Fitting a Minibinder to the Helices of an ESAT-6-like Protein

The site on this target, an ESAT-6-like protein from Bacillaceae, is a long helical surface rich in leucine, isoleucine and methionine, with a few charged residues among them. Nonpolar side chains offer little hydrogen bonding to guide a partner, so a binder has to match their shape while also accommodating the charges.

Target sequence: MSLEIKVDPAAVQSLIEKARIIPGERMEEAISKLDALIDAVSDWKGDAKAEHDLASADLRKALVQTQALMEAMLATLDQAIEQMNETDEEMSSKFETKVDHYLADQ

Starting binder, 81 residues: SRRGRRRSFRASEAAFRALEKVGFDEDPDVRRLFALYDVVMALVDDDDPETIPFAVSAVEKSGDPELKRLLRSVRERRRRQ

Predicted starting complex, target first:
């Protein structure tokens, strides 16, 4: 059997590790910068501040939800690697359960 | 429905809108994550023929040569099925 027709779990794992920085560092940095901006204007007053607070809260919520989705995607990818060394039945059940729970919370 | 869950990420428009608000929708690393997810779904969900076109589109947008190689291997594996 030729190795050219097999999917290499190590190659997939390497790509997954490269992607972890997105929710773990880059999204977290974006949220932290937004929090710093919110704090910097915390003592402002008036209608402009009220509008800023509403928009900032909406943006923060969207960033946190997106971060959680990316973490769920990475967890699903981790399960897929385990499945390549285990059984298809176990992986299919875990994929549906994790994605279903995230989408139901939307 | 369980059958609909294999396509549920594509229907998650709220995640794309949040990414657009912060400019991550055009970020190469974010594009690679989405492309990687689509390729892996094409690998593990081999009874849904639509996973291949989505993976092809996502990998093309990412431009990532490692993902192109992975996608080629996945397509060859499914062709032997």
């Amino acid at each position: 059997m030729s190795l050219e027709i097999k999917v290499d779990p190590a190659a997939v794992q390497s790509l997954i590790e490269k992607a972890r920085i997105i929710p773990g560092e880059r999204m977290e940095e974006a949220i932290s910068k937004l929090d710093a901006l919110i704090d910097a204007v915390s003592d402002w007053k008036g209608d402009a501040k009220a509008e800023h607070d509403l928009a900032s809260a909406d943006l923060r919520k969207a960033l946190v939800q997106t971060q959680a989705l990316m973490e769920a995607m990475l967890a699903t990818l981790d399960q897929a690697i385990e499945q390549m060394n285990e059984t298809d039945e176990e992986m299919s059940s875990k994929f549906e359960t994790k994605v279903d729970h995230y989408l139901a919370d939307q | 429905s369980r059958r609909g869950r294999r396509r549920s990420f594509r229907a998650s428009e709220a995640a794309f809108r949040a990414l657009e608000k912060v400019g991550f929708d055009e970020d190469p690393d974010v594009r690679r994550l989405f492309a990687l997810y689509d390729v892996v779904m094409a690998l593990v969900d081999d009874d849904d023929p639509e996973t291949i076109p989505f993976a092809v589109s996502a990998v093309e947008k990412s431009g990532d040569p490692e993902l192109k190689r992975l996608l080629r291997s996945v397509r060859e594996r499914r062709r032997r099925q």

All structures and binding effects here come from computation rather than measurement, and may be mistaken. Each round applies several mutations to the working design, the best so far, so the role of any one mutation is an inference.

Round 1 makes L33K, E66D and L67A. Binder L33, in helix 2, lies against target A19, I22 and M70. In helix 4, E66 and L67 touch target L15, and E66 pairs with target K18. The variant ranks far worse, with no reliable bound arrangement. Burying a lysine charge among nonpolar residues is a likely cost, and shortening the other two side chains may add to it.

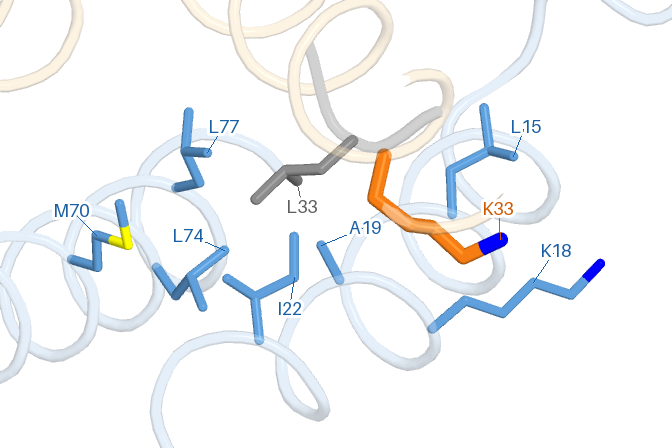
L33K near target A19, I22 and M70, with the old side chain gray, the new one orange and target residues blue. Each close-up shows one of several predicted models, with close polar atoms joined by dashes; the discussion ignores those that don't recur across predictions.

Round 2 combines R5V, F9V and A14H in helix 1 with V44S in helix 2. Binder R5 touches target D100, F9 covers target L69 and M73, and V44 meets target M91 and F95, while A14 has no steady partner. This is expected to be a much weaker binder, and its placement is uncertain. Lost nonpolar surface at positions 9 and 44 may be responsible.

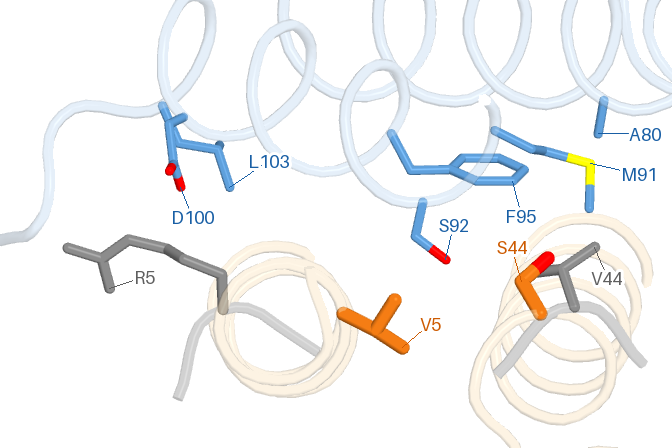
V44S and R5V with target M91, F95 and D100.

Round 3 tries V22G, E66M and S73V. Binder V22, in helix 1, contacts target L63, E66 has its salt bridge, and S73, in helix 4, grazes target K6 and V7. The set is predicted to diminish binding. V73 settles against target I5, K6 and V7, but glycine gives up most of the packing at 22, and M66 keeps target L15 without the charge pair. Those losses probably outweigh the gain, and the starting design remains in place.

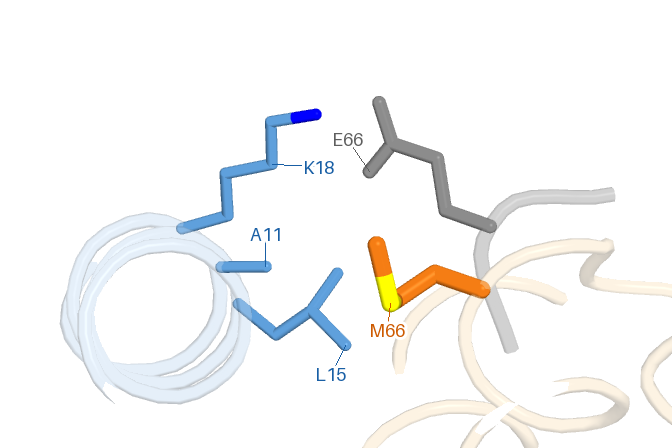
E66M beside target A11, L15 and K18.

Round 4 introduces A18T, L33F, Y37F and D46P. Binder A18, in helix 1, touches target A62. In helix 2, L33 meets target A19, I22 and M70, and Y37 meets target M73, T76 and L77. Loop residue D46 has no steady contact. The variant is predicted to bind more tightly and becomes the working design. F33 keeps leucine's partners and adds target M73 and L74, while T18 adds target L63 and T66. F37 retains tyrosine's contacts, and P46 makes none. Fuller packing plausibly explains the gain, although binder K21 and V22 lose contacts.

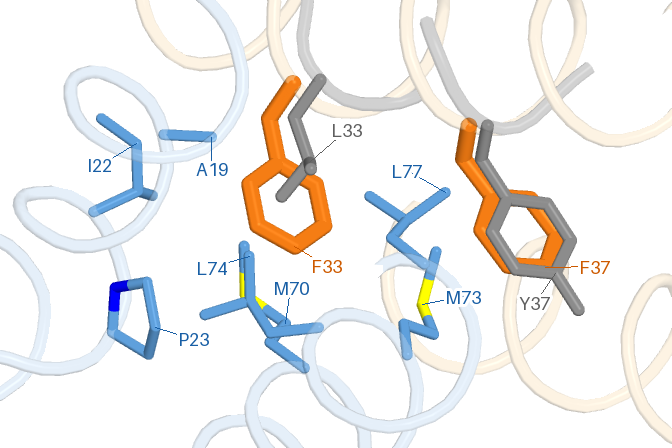
L33F and Y37F among target I22, M70, M73, L74 and L77.

Round 5 tests S12P, D27P and S73R. Binder S12, in helix 1, rests on target M73, loop residue D27 forms a salt bridge with target R26, and S73 brushes target I5 and V7. The result ranks worse. R73 hydrogen-bonds to the backbone of target K6, but neither proline keeps its predecessor's contact. Lacking a backbone NH, proline may also disturb helix 1.

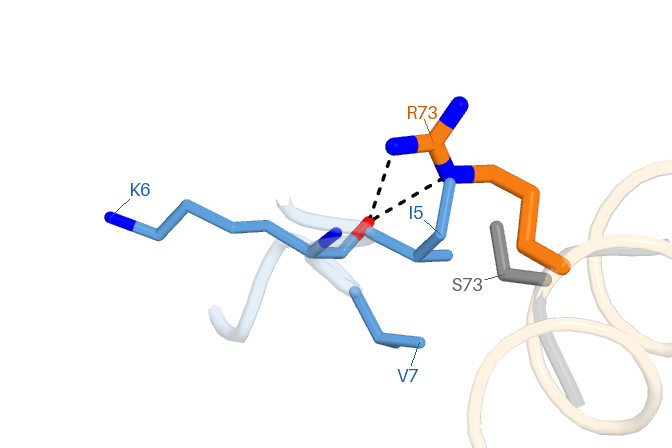
S73R alongside target I5, K6 and V7.

Round 6 brings A14H, K21R and L67V. Binder A14 and K21, in helix 1, have no steady partners, and L67 only skims target L15. These mutations are predicted to boost binding, and all are kept. R21 forms a salt bridge with target D58, V67 sits against target L15, and binder V22 regains target L63. Arginine's long reach may suit the aspartate. H14 still makes no contact, which, with its acceptance here, suggests it is not the main problem in round 2.

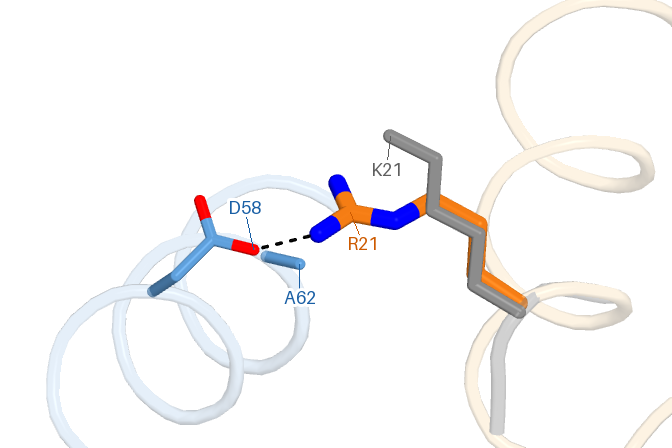
K21R with target D58 and A62, the old binder overlaid on the new pose.

Round 7 makes R7N, V30Y and R80N. Binder R7 has no regular partner, V30 in helix 2 touches target I22, and R80 just reaches target I5. The variant is predicted to bind far more weakly. Y30 spans target I22, R26 and M27, but the binder shifts, and its V22, L36 and V67 lose contacts. The tyrosine may be too bulky for the existing fit.

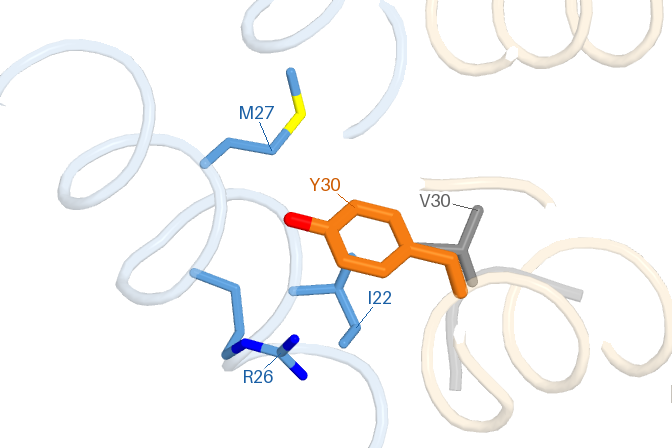
V30Y near target I22, R26 and M27.

Round 8 joins S1L, A15W and F37V. Binder S1 has no steady contact, A15 in helix 1 grazes target T66 and L69, and F37 covers target M73, T76 and L77. A weaker binder is expected. W15 packs more fully against alanine's neighbours, but V37 holds only target L77, suggesting that valine is too short to span this patch.

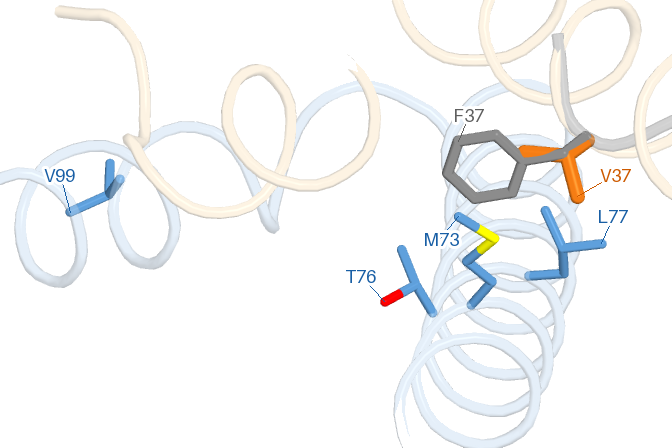
F37V with target M73, T76 and L77.

Round 9 applies A15M, F33M and L70A. Binder A15 has those same light contacts, F33 bridges target A19, I22, M70, M73 and L74, and L70 in helix 4 meets target V7 and V12. This combination ranks far worse. M33 loses target M73, which M15 picks up, and the binder moves, with A70 making a backbone hydrogen bond to target D8. Binder L19, F24 and F34 each give up a partner. Flexible methionine and small alanine may hold the original alignment less well.

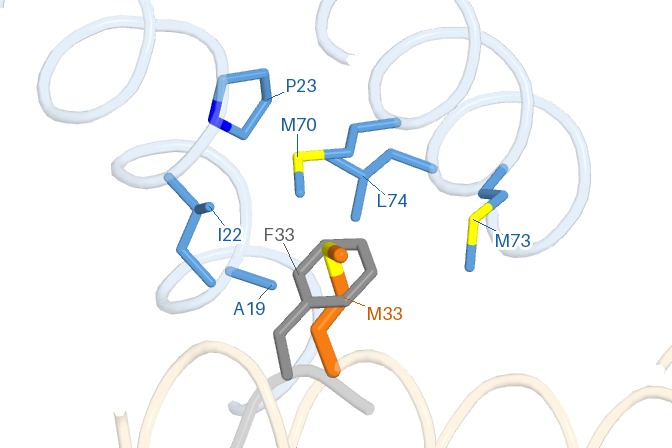
F33M among target A19, I22, M70, M73 and L74.

Round 10 tries R32Y, F34W and E66L. In helix 2, binder R32 lies against target K18, and F34 against target M70 and M73, while E66 pairs with target K18. Binding is predicted to diminish sharply, and no dependable complex emerges. Crowding by tryptophan and loss of the salt bridge are both possible causes.

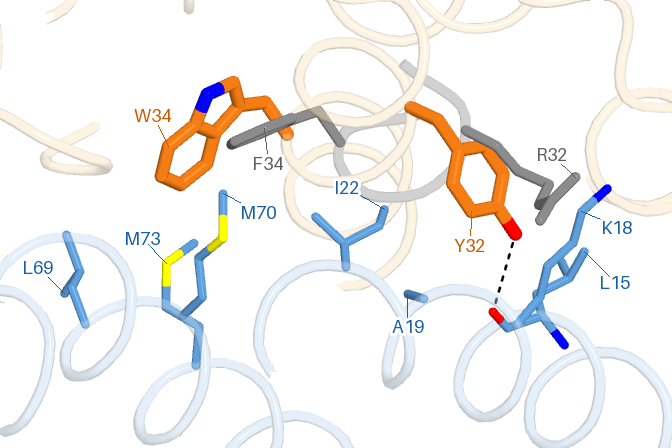
R32Y and F34W with target K18, M70 and M73.

Round 11 combines S8R, R32W, V44Y and E76W. Binder S8 has no steady partner, while R32, V44 and E76 touch target K18, A80 and I5, respectively. The variant is expected to be a much weaker binder. Each new ring finds extra partners: W32 adds target L15, A19 and I22, Y44 adds target Q83, and W76 adds target L3. However, the binder is displaced, and its L19, V30 and L36 lose contacts. The added bulk apparently comes at the expense of established packing.

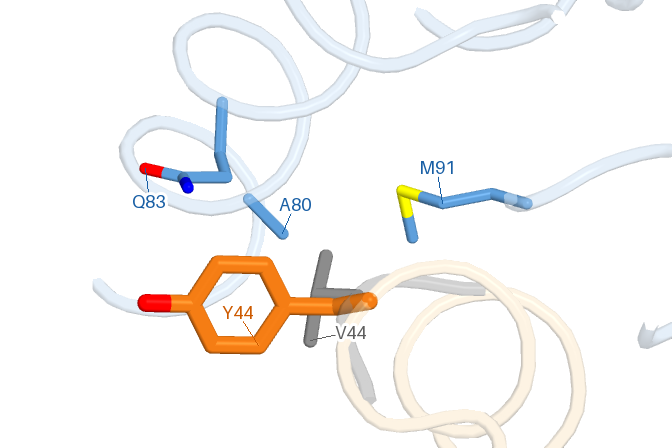
V44Y near target A80, Q83 and M91, the old binder overlaid on the new pose.

Round 12 makes S8T, S12V and R77A. In helix 1, binder S8 lacks a partner and S12 now only brushes target M73. In helix 4, R77 skims target I5 and V7. The variant ranks better and becomes the working design. Binder V12 nestles against target M73, A15 gains target T66, and F24 gains target M27, whereas T8 and A77 offer little or no contact. Valine probably suits the nonpolar methionine better than serine does.

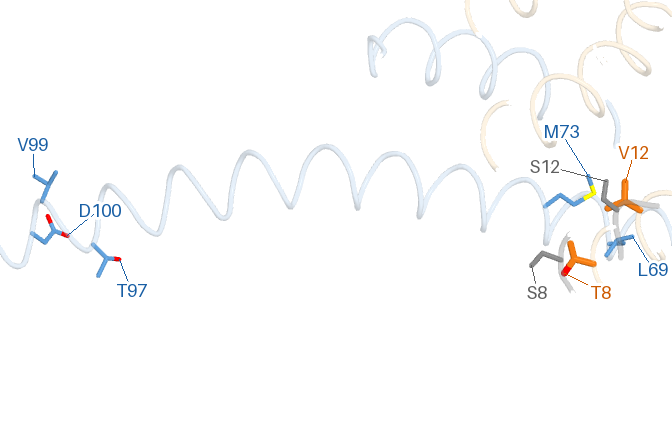
S12V and S8T with target L69, M73 and V99.

Round 13 tests F24G, L36I and R80P. Binder F24, in a loop, lies across target R26, M27 and A30. L36, in helix 2, meets target L15, I16 and L77, and R80 touches target I5. The design is predicted to bind more weakly. G24 and P80 lose contact, and I36 keeps only target L15. Since isoleucine matches leucine in size, branching may matter here. New helix 1 contacts near the target's C-terminus do not appear to compensate.

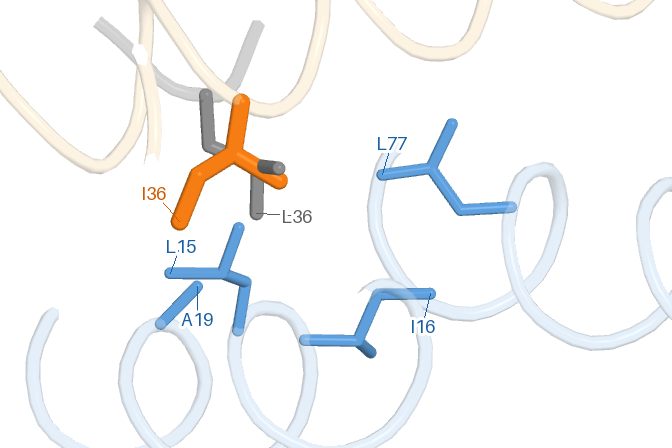
L36I beside target L15, I16 and L77.

Round 14 introduces T18A, F33N, L43A and S73Q. Binder T18 touches target A62 and L63, F33 occupies its nonpolar patch, L43 in helix 2 meets target V7 and M84, and S73 grazes target V7. Much weaker binding is predicted, and the binder cannot be placed with confidence. A polar amide replacing the ring is a plausible cause, alongside the two truncations to alanine.

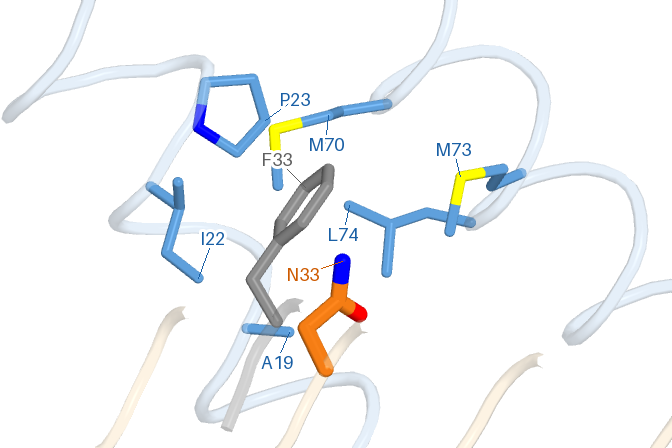
F33N among target I22, M70, M73 and L74.

Round 15 makes T18A, F33L and D38R. Binder T18 and F33 begin with the same partners, and D38 in helix 2 has none. The variant ranks far worse. L33 falls short of target M73 and L74, A18 makes only glancing contacts, and R38 finds no partner. Undoing two mutations from round 4 supports their value, though it separates them neither from each other nor from the charge reversal.

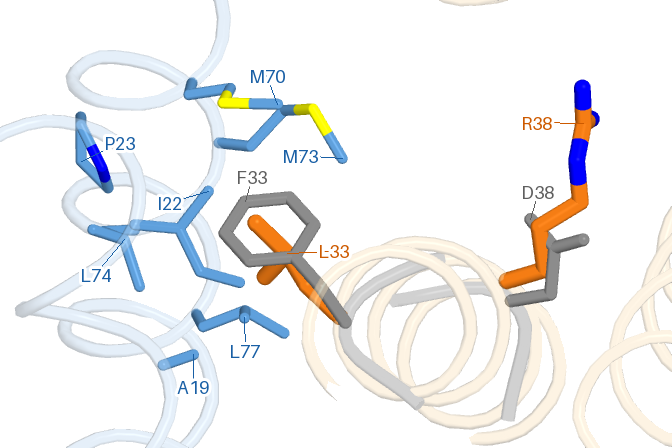
F33L and D38R with target I22, M70, M73 and L74.

Round 16 applies D27G, D29N and L70F. Binder D27 pairs with target R26, D29 in helix 2 lightly touches target I22, and L70 rests on target V12. These mutations are predicted to diminish binding greatly, leaving no trustworthy pose to explain why. Removing the salt bridge or overfilling position 70 could contribute.

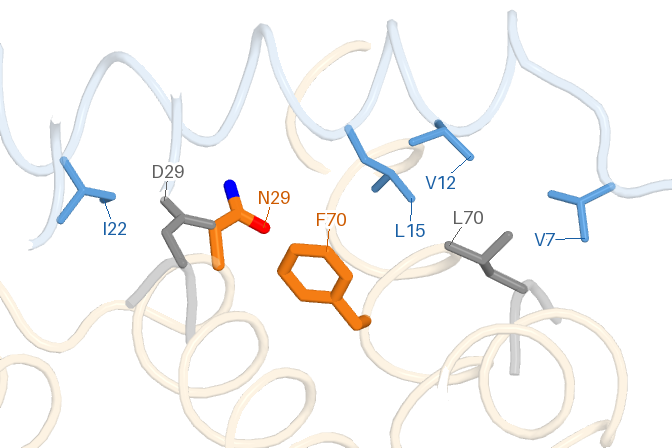
L70F and D29N near target V7, V12, L15 and I22, the variant overlaid on the earlier design's pose.

The best design is the one from round 12, carrying S8T, S12V, A14H, A18T, K21R, L33F, Y37F, D46P, L67V and R77A. It ranks far better than the start, and its interface is modelled with confidence.

Final sequence: SRRGRRRTFRAVEHAFRTLERVGFDEDPDVRRFFALFDVVMALVDPDDPETIPFAVSAVEKSGDPEVKRLLRSVREARRRQ

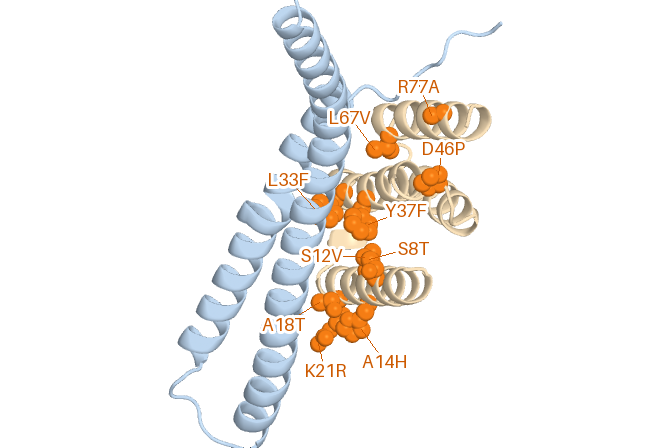
The final complex, with the target pale blue, the binder pale orange and side chains that differ from the start as orange spheres.

The predictions favor a nonpolar face on binder helix 2, centred on phenylalanine at 33, which reaches from target A19 and I22 to M70, M73 and L74. Phenylalanines at 34 and 37 and leucines at 36 and 43 extend that face. Helix 1 contributes moderately sized side chains, V12, T18, L19 and V22, followed by F24 in the loop, while V67 and L70 in helix 4 cover target L15 and V12. Around this packing, the favored design pairs binder R21 with target D58, D27 with target R26, and E66 with target K18.

Because mutations come in groups, the cautions are tentative. The predictions favor avoiding polar or nonaromatic residues at 33, small ones at 22, 24 and 37, proline within helix 1, and loss of the salt bridges. They also disfavor extra bulk at 30, 32 and 44, where new local contacts come with a displaced binder and lost packing elsewhere.